Mutations in an antibody Fv designed against an Hpt domain-containing protein

The target is an Hpt domain-containing protein from Sphingobacteriaceae, and the sequence used may be one domain of it. The site is a largely helical surface that mixes hydrophobic side chains with acidic and other polar ones. The binder is an antibody Fv, numbered sequentially along each chain. Its residues are labelled VH or VL, and unlabelled residues belong to the target. None of these binders has been made or tested, so all structures and binding effects are predictions.

Target sequence: MSDDNNAPKIDIDLSYLSDVANGSTEFIIDMIDIFIDQTPLYVKQLGLAIQEKNWKTVADISHKIKPTLAFMGVIKARDDMEEIESNARSLENLDEIQSKFNDLEIICNHLFVRLQQLKKELQTKL

Starting design: VH: QVQLQQSGAELVKPGASVKLSCKASGYRFTLYEMNWVRQRPEQGLEWIGWILPLNGDTQYNEKFKGKATLTTDTSSSTAYMQLSRLTSEDSAVYFCARSLFLSWFDYWGQGTLVTVSA VL: DIVMTQSPATLSVTPGDRVSLSCRASQSIYEFLHWYQQKSHESPRLLIKYASKLVSGIPSRFSGSGSGSDFTLSINSVEPEDVGVYYCQNTYDYPYTFGAGTKLELK

Modelled complex:
């Protein structure tokens, strides 16, 4: 029995991205590329900033990552980033930030796999 | 293929205004930001601002607020930049450039030379 | 504003040389740094995104490195067609800012 049974169940709904793209396969591929290129950088820097207790940077990065999470339909992750941003700016509930960041890492890892698969499929249709 | 075709060179007098255009083709015009960049001789590249045609949202470099106004016409897939109260310091080549999600600029227009001469 | 400082201003090279172009930010911009090439009488062309990610279609002799405030563009064997001006660009915070450029020319 693998440890995959303990992984959080991630409901990834790409229908919003598809609706916004309105038949533009190129746009979907470009959005996937942005997410794959940009999001790991934000996650790395957010993790380092939390470790260093650099709350200004924690707030700034949390703010910057929200739009792409929203486009990928990962509303819980977007909402978690909004809470982290608010808490870091107000210096309140700082002890909750680490667990929300851990959830973000799990969600992003699942998204990377799913988006790579989708990109590969879409490229065969070009 | 993605193409950004800019309007032709402008020769204008100080104090005038000019409206530059950037016609996009080969992609969904409304979904990508259109940036404008100024290049003066020997002074490199200066970002002016962007506009998202989908909803008209803009962001300006504070240096260009009041100087530049960005608009679009989605029916013609054309972005515009109006430059007002021109001085000789506004003589430059102006580029339009596409971005997605406020990232790097992947496609550029050919540039429009604006010359401000008394 | 985040100031981007490029050095050297001009670099004279012989085809086949390995060269490095420096870009420094006035504060940390993490990896939100992009490199462009502008040949004479042309528009800029994107070479490297996010400090080190080579853009599709760009020759593999180009590479980028760095993080934080110190960045390098490397060309491992310069070709005559590489003559031009190279700009780095900050996209971490507004306003987006460019360095003054490094002119690459042949001896």
């Amino acid at each position: 029995m693998s440890d995959d049974n303990n992984a959080p169940k991630i409901d990834i709904d790409l229908s919003y991205l598809s609706d916004v793209a309105n038949g533009s396969t190129e746009f979907i591929i470009d959005m996937i590329d942005i997410f794959i290129d940009q999001t790991p950088l934000y996650v790395k820097q957010l993790g380092l900033a939390i470790q260093e207790k650099n709350w200004k940077t924690v707030a700034d990065i949390s703010h910057k990552i929200k739009p792409t999470l929203a486009f990928m339909g990962v509303i819980k992750a977007r909402d978690d980033m909004e809470e982290i941003e608010s808490n870091a700016r107000s210096l309140e509930n700082l002890d909750e930030i680490q667990s929300k960041f851990n959830d973000l890492e799990i969600i992003c890892n699942h998204l990377f796999v799913r988006l790579q698969q989708l990109k590969k499929e879409l490229q065969t249709k070009l | 293929q993605v193409q950004l075709q800019q309007s032709g060179a402008e020769l204008v007098k100080p104090g005038a205004s000019v409206k530059l255009s950037c016609k996009a083709s080969g992609y969904r015009f409304t979904l990508y930001e259109m940036n404008w960049v100024r290049q003066r001789p020997e002074q490199g590249l200066e970002w002016i601002g962007w506009i998202l045609p989908l909803n008209g949202d803009t962001q300006y470099n504070e240096k260009f607020k009041g100087k530049a106004t960005l608009t679009t016409d989605t029916s013609s897939s054309t972005a515009y930049m109006q430059l007002s109260r021109l001085t000789s310091e506004d003589s430059a080549v102006y580029f339009c450039a596409r971005s997605l999600f406020l990232s790097w600029f992947d496609y550029w227009g050919q540039g429009t030379l604006v010359t401000v001469s008394a | 504003d985040i100031v981007m400082t490029q050095s050297p201003a001009t670099l004279s090279v012989t085809p086949g040389d390995r060269v490095s172009l420096s870009c420094r930010a006035s504060q940390s911009i993490y990896e939100f740094l992009h490199w462009y090439q502008q040949k004479s009488h042309e528009s800029p062309r994107l070479l490297i995104k996010y400090a080190s990610k080579l853009v599709s279609g760009i020759p593999s002799r180009f590479s980028g490195s760095g993080s934080g405030s110190d960045f390098t563009l490397s060309i491992n064997s310069v070709e005559p067609e590489d003559v031009g001006v190279y700009y780095c660009q900050n996209t971490y915070d507004y306003p987006y800012t460019f360095g003054a450029g490094t002119k690459l020319e042949l001896k």

At the start, the VH loops cover Phe27, Asp30, Met31 and Ile34, while VL meets the stretch from Asp37 to Gln45 and reaches Lys64. Each trial mutates the template, meaning the best design so far, and is compared with it.

Trial 1 concerns VH Arg28 in CDR-H1, which hydrogen-bonds to the backbone of Ala21 and Asn22 and rests against Ser24. Consider VH Arg28→His, which is predicted to leave binding about the same. Histidine keeps the Ser24 contact but loses the hydrogen bonds, suggesting that they contribute little. The template is unchanged.

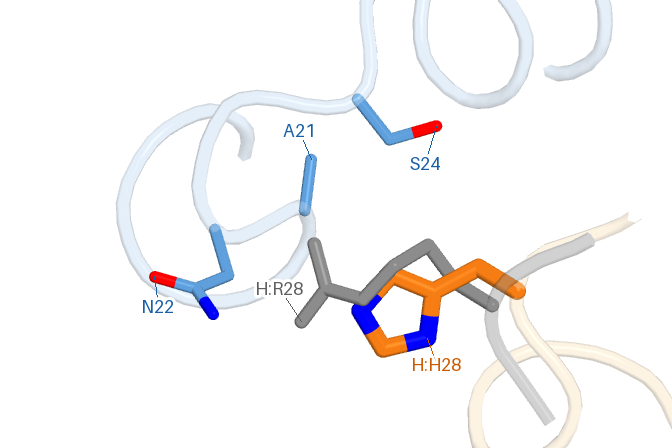
VH Arg28→His near Ala21, Asn22 and Ser24, with the old side chain gray, the new one orange and target residues blue. Only one of the repeated predictions is pictured each time, with dashes for its possible hydrogen bonds; the text follows the consensus of the predictions, so the two can differ.

Trial 2 makes VL Phe32→Leu in CDR-L1, where the phenylalanine lies against Tyr42. The variant's modelled grip on the target loosens. Leucine still reaches Tyr42, but probably matches its ring less well than a broad aromatic face does. Phenylalanine stays.

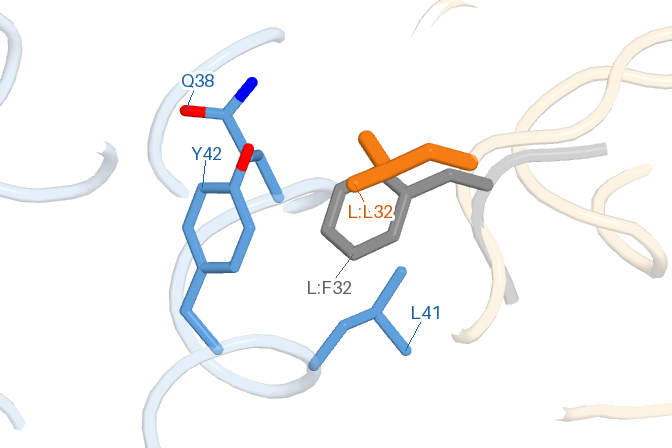
VL Phe32→Leu with Gln38, Leu41 and Tyr42.

Trial 3 introduces VH Leu100→Arg in CDR-H3, replacing a side chain nestled among Phe27, Asp30, Met31 and Ile34. According to the prediction, the mutation makes the binder far worse at holding the target. No reliable bound arrangement emerges, so new contacts cannot be assigned. A long, charged side chain probably fits this mostly hydrophobic patch poorly, despite the nearby aspartate. Leucine is retained.

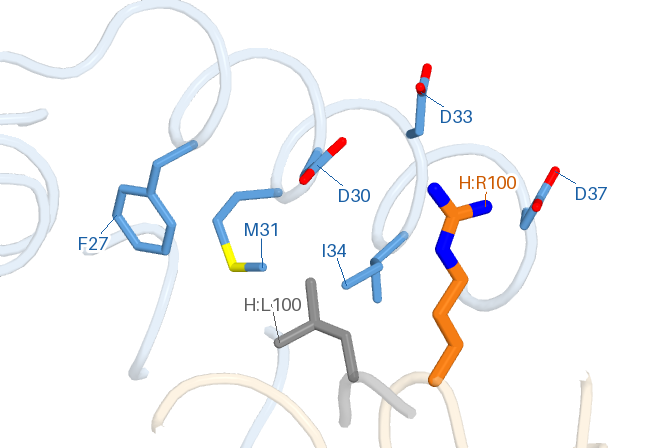
VH Leu100→Arg among Phe27, Asp30, Met31 and Ile34.

Trial 4 makes VH Phe101→Gln next door, where the ring contacts Met31, Ile34, Pro67, Thr68 and Phe71. The mutation improves predicted binding and enters the template. Glutamine keeps Met31, Ile34 and Phe71 but gives up Pro67 and Thr68. Elsewhere, VH Trp104 picks up Asp37, and VL Tyr92 stops packing against Lys64. A slimmer, flexible side chain may let the loop settle more comfortably, although the contacts alone do not explain the gain.

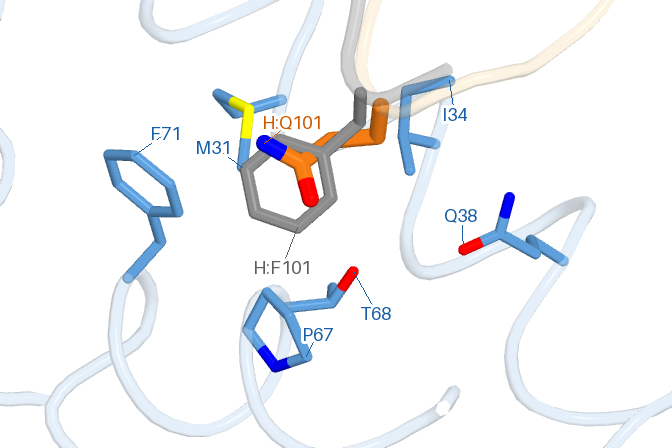
VH Phe101→Gln with Met31, Ile34, Pro67, Thr68 and Phe71.

Trial 5 makes VH Arg28→Glu, again replacing the arginine that touches Ala21, Asn22 and Ser24. The binder bearing it is expected to engage the target more tightly than the template does, and the mutation is carried forward. Glutamate keeps only the Ser24 contact, and VL Tyr92 packs against Lys64 once more. Histidine made the same local contact without a gain, so the benefit has no clear explanation at this position.

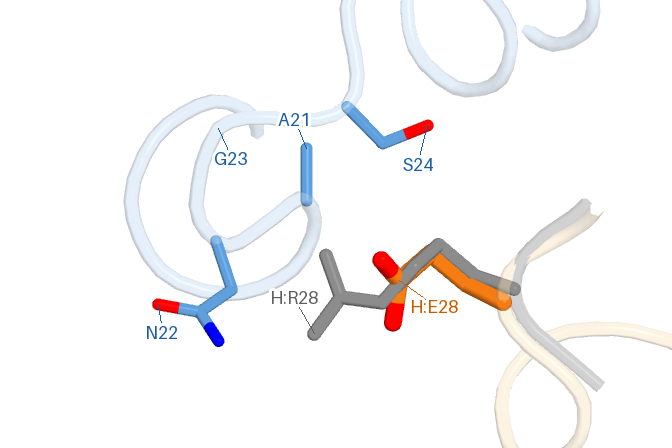
VH Arg28→Glu beside Ala21, Asn22, Gly23 and Ser24.

Trial 6 makes VL Glu31→Gly in CDR-L1. In the current template, the glutamate leans on Leu41 and hydrogen-bonds to Gln45. The prediction classes the mutation as roughly affinity-neutral. Glycine only grazes Leu41, but VL Phe32 now packs against that residue, which may offset the loss. The template keeps glutamate.

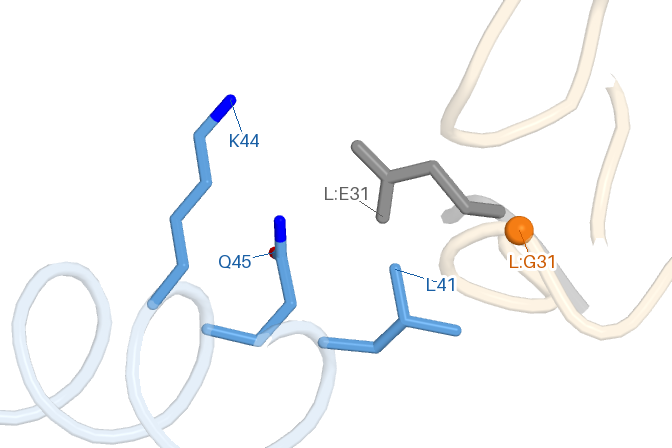
VL Glu31→Gly near Leu41, Lys44 and Gln45.

Trial 7 turns to VH Leu54 in CDR-H2, which has no stable contact with the target. Consider VH Leu54→Gln, which leaves computed binding essentially where it was. Glutamine just brushes Val20, probably too lightly to matter, and is not adopted.

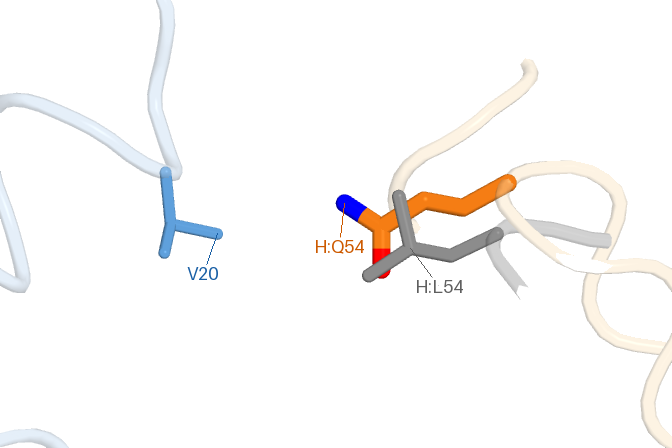
VH Leu54→Gln near Val20.

Trial 8 makes VL Ser52→Asn at a CDR-L2 position that also lacks a lasting target contact. The variant's predicted grip neither tightens nor loosens appreciably. Asparagine finds no partner either, as might be expected of a small polar exchange away from the interface. Serine remains.

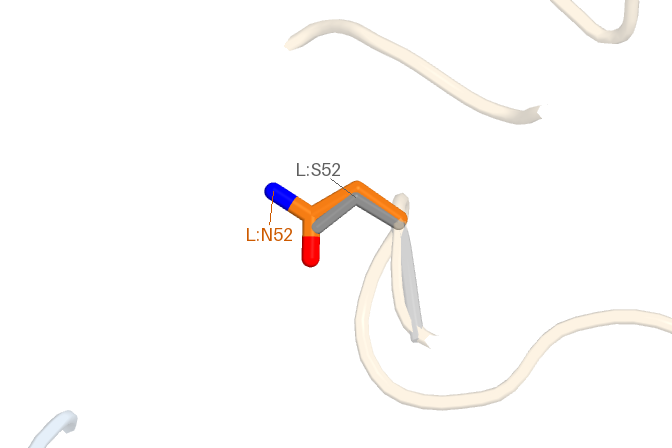
VL Ser52→Asn, with no target residue close enough to be drawn.

Trial 9 makes VH Leu100→Tyr, again replacing the leucine held by Phe27, Asp30, Met31 and Ile34. According to the prediction, this leaves the binder much worse at holding the target. As with arginine, the complex cannot be modelled with confidence. Both replacements are larger and more polar than leucine, suggesting a snug site that prefers a compact hydrophobic group. The template is unchanged.

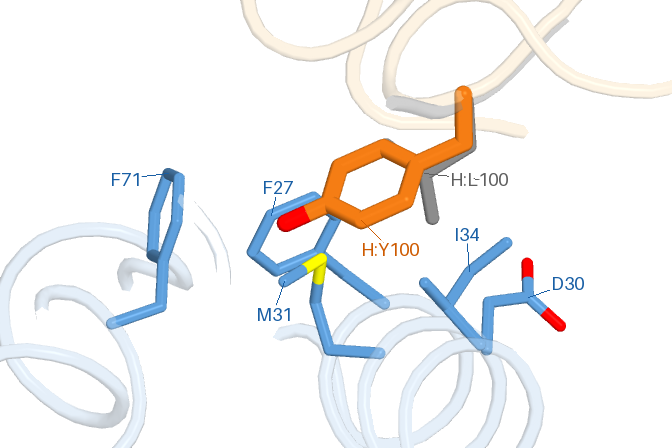
VH Leu100→Tyr laid onto the earlier design's pose, with Phe27, Asp30, Met31, Ile34 and Phe71.

Trial 10 combines VH Tyr32→Phe/VL Tyr30→Asn. The CDR-H1 tyrosine packs against Phe27 and Asp30 and hydrogen-bonds to the latter, while the CDR-L1 tyrosine rests on Gln45. The pair greatly weakens predicted binding and is discarded. VH Phe32 keeps only Phe27, and VL Asn30 hardly reaches Gln45. The salt bridge from VH Arg98 to Asp30 and the packing of VL Tyr92 on Lys64 also go, although VH Gln101 gains a hydrogen bond to Thr68 and VL Phe32 meets Leu41. Losing the hold on Asp30 is a plausible cause, but the mutations cannot be judged separately.

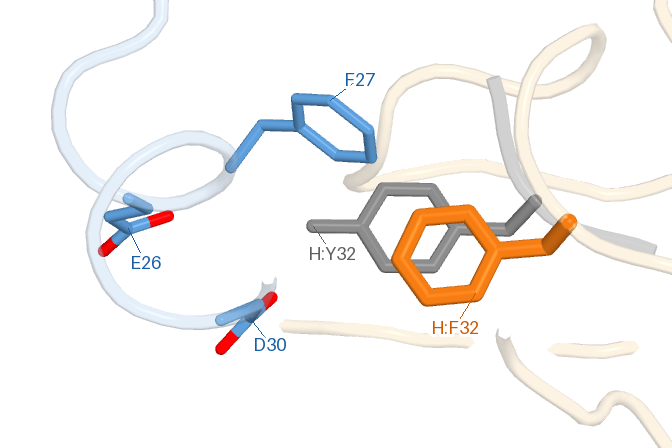
VH Tyr32→Phe with Glu26, Phe27 and Asp30.

Trial 11 combines VH Leu31→Phe/VL Lys49→His. The CDR-H1 leucine touches Val20 and Phe27, and the framework lysine forms a salt bridge with Asp37. The resulting binder is expected to engage the target less tightly than the template, which stays in place. VH Phe31 loses Val20, and VL His49 offers Asp37 a hydrogen bond instead of a salt bridge. VL Tyr30 gains a hydrogen bond to Thr57, but VH Arg98 releases Asp30 and VH Gln101 leaves Phe71. Weaker charge pairing, a poorer fit of the ring, or both could be responsible.

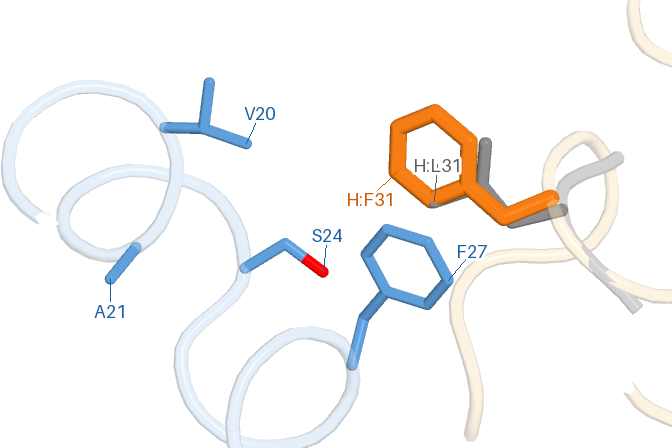
VH Leu31→Phe near Val20, Ala21, Ser24 and Phe27.

Trial 12 makes VH Gly26→Asp in CDR-H1, where the glycine only skims Glu26. The mutation is computed to be about neutral for affinity and is not kept. Aspartate makes no persistent target contact, so its charge probably stays in solvent. A new hydrogen bond from VL Tyr30 to Thr57 brings no evident benefit.

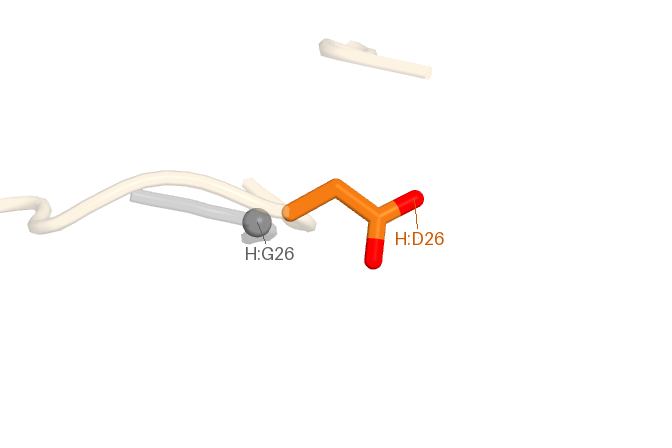
VH Gly26→Asp, with no target residue near enough to show.

Trial 13 alters the leucine lying on Val20 and Phe27 together with the tyrosine lying on Gln45. Consider VH Leu31→Ile/VL Tyr30→Glu, which is predicted to worsen binding sharply. Isoleucine keeps Val20 but loses Phe27, while glutamate still meets Gln45. VH Glu28 leaves Ser24, and Asp30 loses both its packing with VH Tyr32 and its salt bridge with VH Arg98. New contacts from VL Phe32 to Leu41 and VL Lys53 to Asp37 do not compensate. The branching of isoleucine close to the backbone may displace CDR-H1, though the VL mutation could also contribute. Neither is retained.

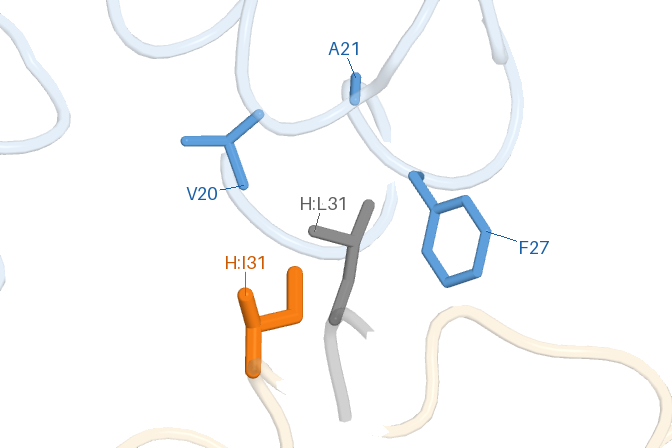
VH Leu31→Ile with Val20, Ala21 and Phe27.

Trial 14 makes VH Tyr32→His alone, replacing the residue that spans Phe27 and Asp30 and hydrogen-bonds to the aspartate. The variant's computed grip loosens, so tyrosine stays. Histidine touches only Phe27. VH Arg98 loses Asp30, VH Leu100 loses Phe27 and VL Tyr92 no longer packs on Lys64, while VH Glu28 gains Phe27 and VH Gln101 bonds to Thr68. The shorter ring apparently cannot reach Asp30 as the tyrosine hydroxyl does.

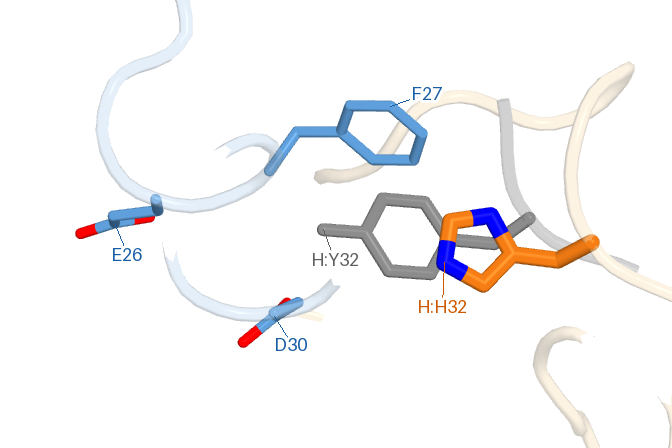
VH Tyr32→His beside Glu26, Phe27 and Asp30.

Trial 15 combines VH Trp104→Met/VL Glu31→Gly. The CDR-H3 tryptophan rests against Ile34, and the glutamate contacts Leu41 and Gln45. According to the prediction, the pair makes the binder better at holding the target, and both mutations join the template. Methionine has no regular target contact and glycine scarcely meets Leu41. However, VL Phe32 now packs against Gln38 and Leu41, and VL Lys53 forms a salt bridge with Asp37. Removing bulk may let VL sit closer to this helix. Since the glycine alone was neutral in trial 6, the gain seems to need the methionine, whether by itself or in combination.

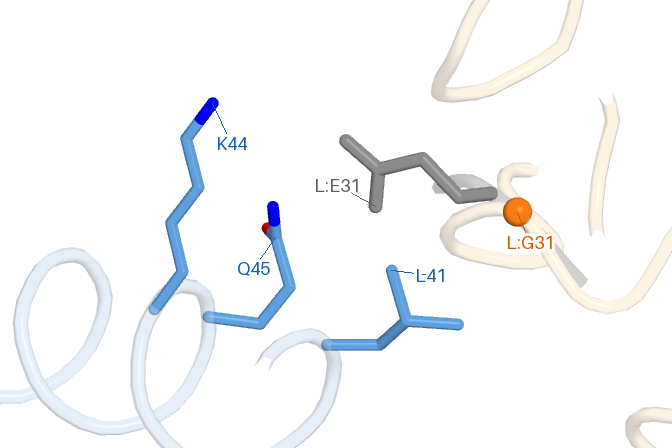
VL Glu31→Gly, one of the paired mutations, with Leu41, Lys44 and Gln45.

Trial 16 makes VH Ser103→Leu in CDR-H3, where the serine lightly touches Ile34 and Gln38. The mutation weakens modelled binding and is dropped. Leucine packs against Ile34, but the hydrogen bond from VL Tyr50 to Gln38 and the salt bridge from VL Lys53 to Asp37 disappear. The added bulk probably holds CDR-L2 away from its polar partners.

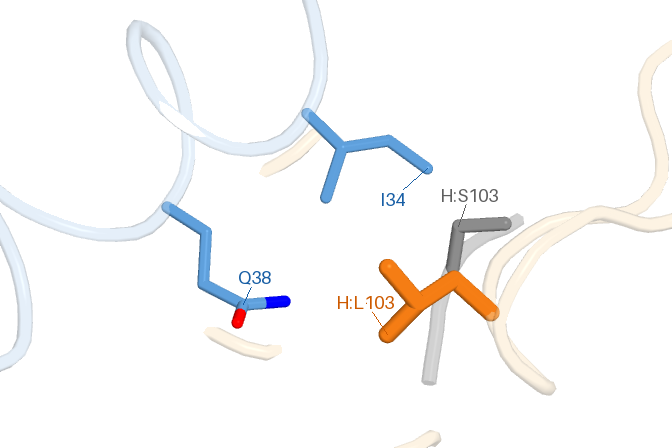
VH Ser103→Leu with Ile34 and Gln38.

Trial 17 combines VH Tyr32→Ile/VL Tyr30→Trp, replacing the tyrosine on Phe27 and Asp30 and the one on Gln45. This binder is predicted to engage the target far less tightly than the template, and is set aside. Tryptophan spreads over Lys44, Gln45 and Leu48, VH Gln101 gains Thr68, and VH Met104 reaches Ile34. Isoleucine, however, keeps only Phe27, while VH Glu28, VH Leu31 and VH Leu100 lose Ser24, Ala21 and Phe27, respectively. The lost hydrogen bond to Asp30 echoes trials 10 and 14 and is a likely contributor, though the tryptophan's own effect is unknown.

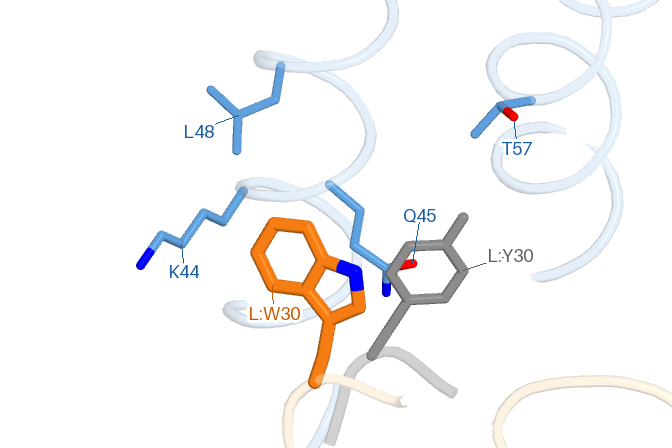
VL Tyr30→Trp with Lys44, Gln45, Leu48 and Thr57.

The best design is the template from trial 15, carrying VH Arg28→Glu/VH Phe101→Gln/VH Trp104→Met/VL Glu31→Gly. Its interface is modelled with confidence, and its predicted binding is far better than that of the starting design.

Final design: VH: QVQLQQSGAELVKPGASVKLSCKASGYEFTLYEMNWVRQRPEQGLEWIGWILPLNGDTQYNEKFKGKATLTTDTSSSTAYMQLSRLTSEDSAVYFCARSLQLSMFDYWGQGTLVTVSA VL: DIVMTQSPATLSVTPGDRVSLSCRASQSIYGFLHWYQQKSHESPRLLIKYASKLVSGIPSRFSGSGSGSDFTLSINSVEPEDVGVYYCQNTYDYPYTFGAGTKLELK

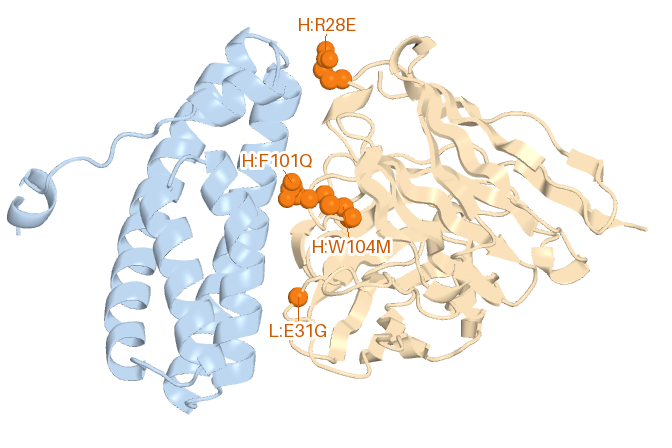
The whole final complex, with the target pale blue, the binder pale orange and side chains that differ from the start as orange spheres.

On the VH side, the predictions favor a compact hydrophobic residue, VH Leu100, in the patch formed by Phe27, Met31 and Ile34. They also favor VH Tyr32, whose ring covers Phe27 while its hydroxyl reaches Asp30. VH Leu31 lies on Ala21 and Phe27, though its replacements were tried only in pairs. Glutamate is preferred to arginine at VH 28. Glutamine is preferred to phenylalanine at VH 101, where it meets Met31 and Phe71, and its backbone joins that of VH Leu102 in hydrogen-bonding to Gln38.

On the VL side, the predictions favor an aromatic VL Phe32 against Gln38, Leu41 and Tyr42, with room left by the VH Met104/VL Gly31 pair. The best model also meets Asp37 with the positive charges of VL Lys49 and VL Lys53, Gln38 with a hydrogen bond from VL Tyr50, Gln45 with VL Tyr30, and Lys64 with VL Tyr92 and the negative charge of VL Asp93. The changes to avoid, by these predictions, are large polar residues at VH 100, loss of the tyrosine at VH 32, loss of the ring at VL 32 and extra bulk at VH 103.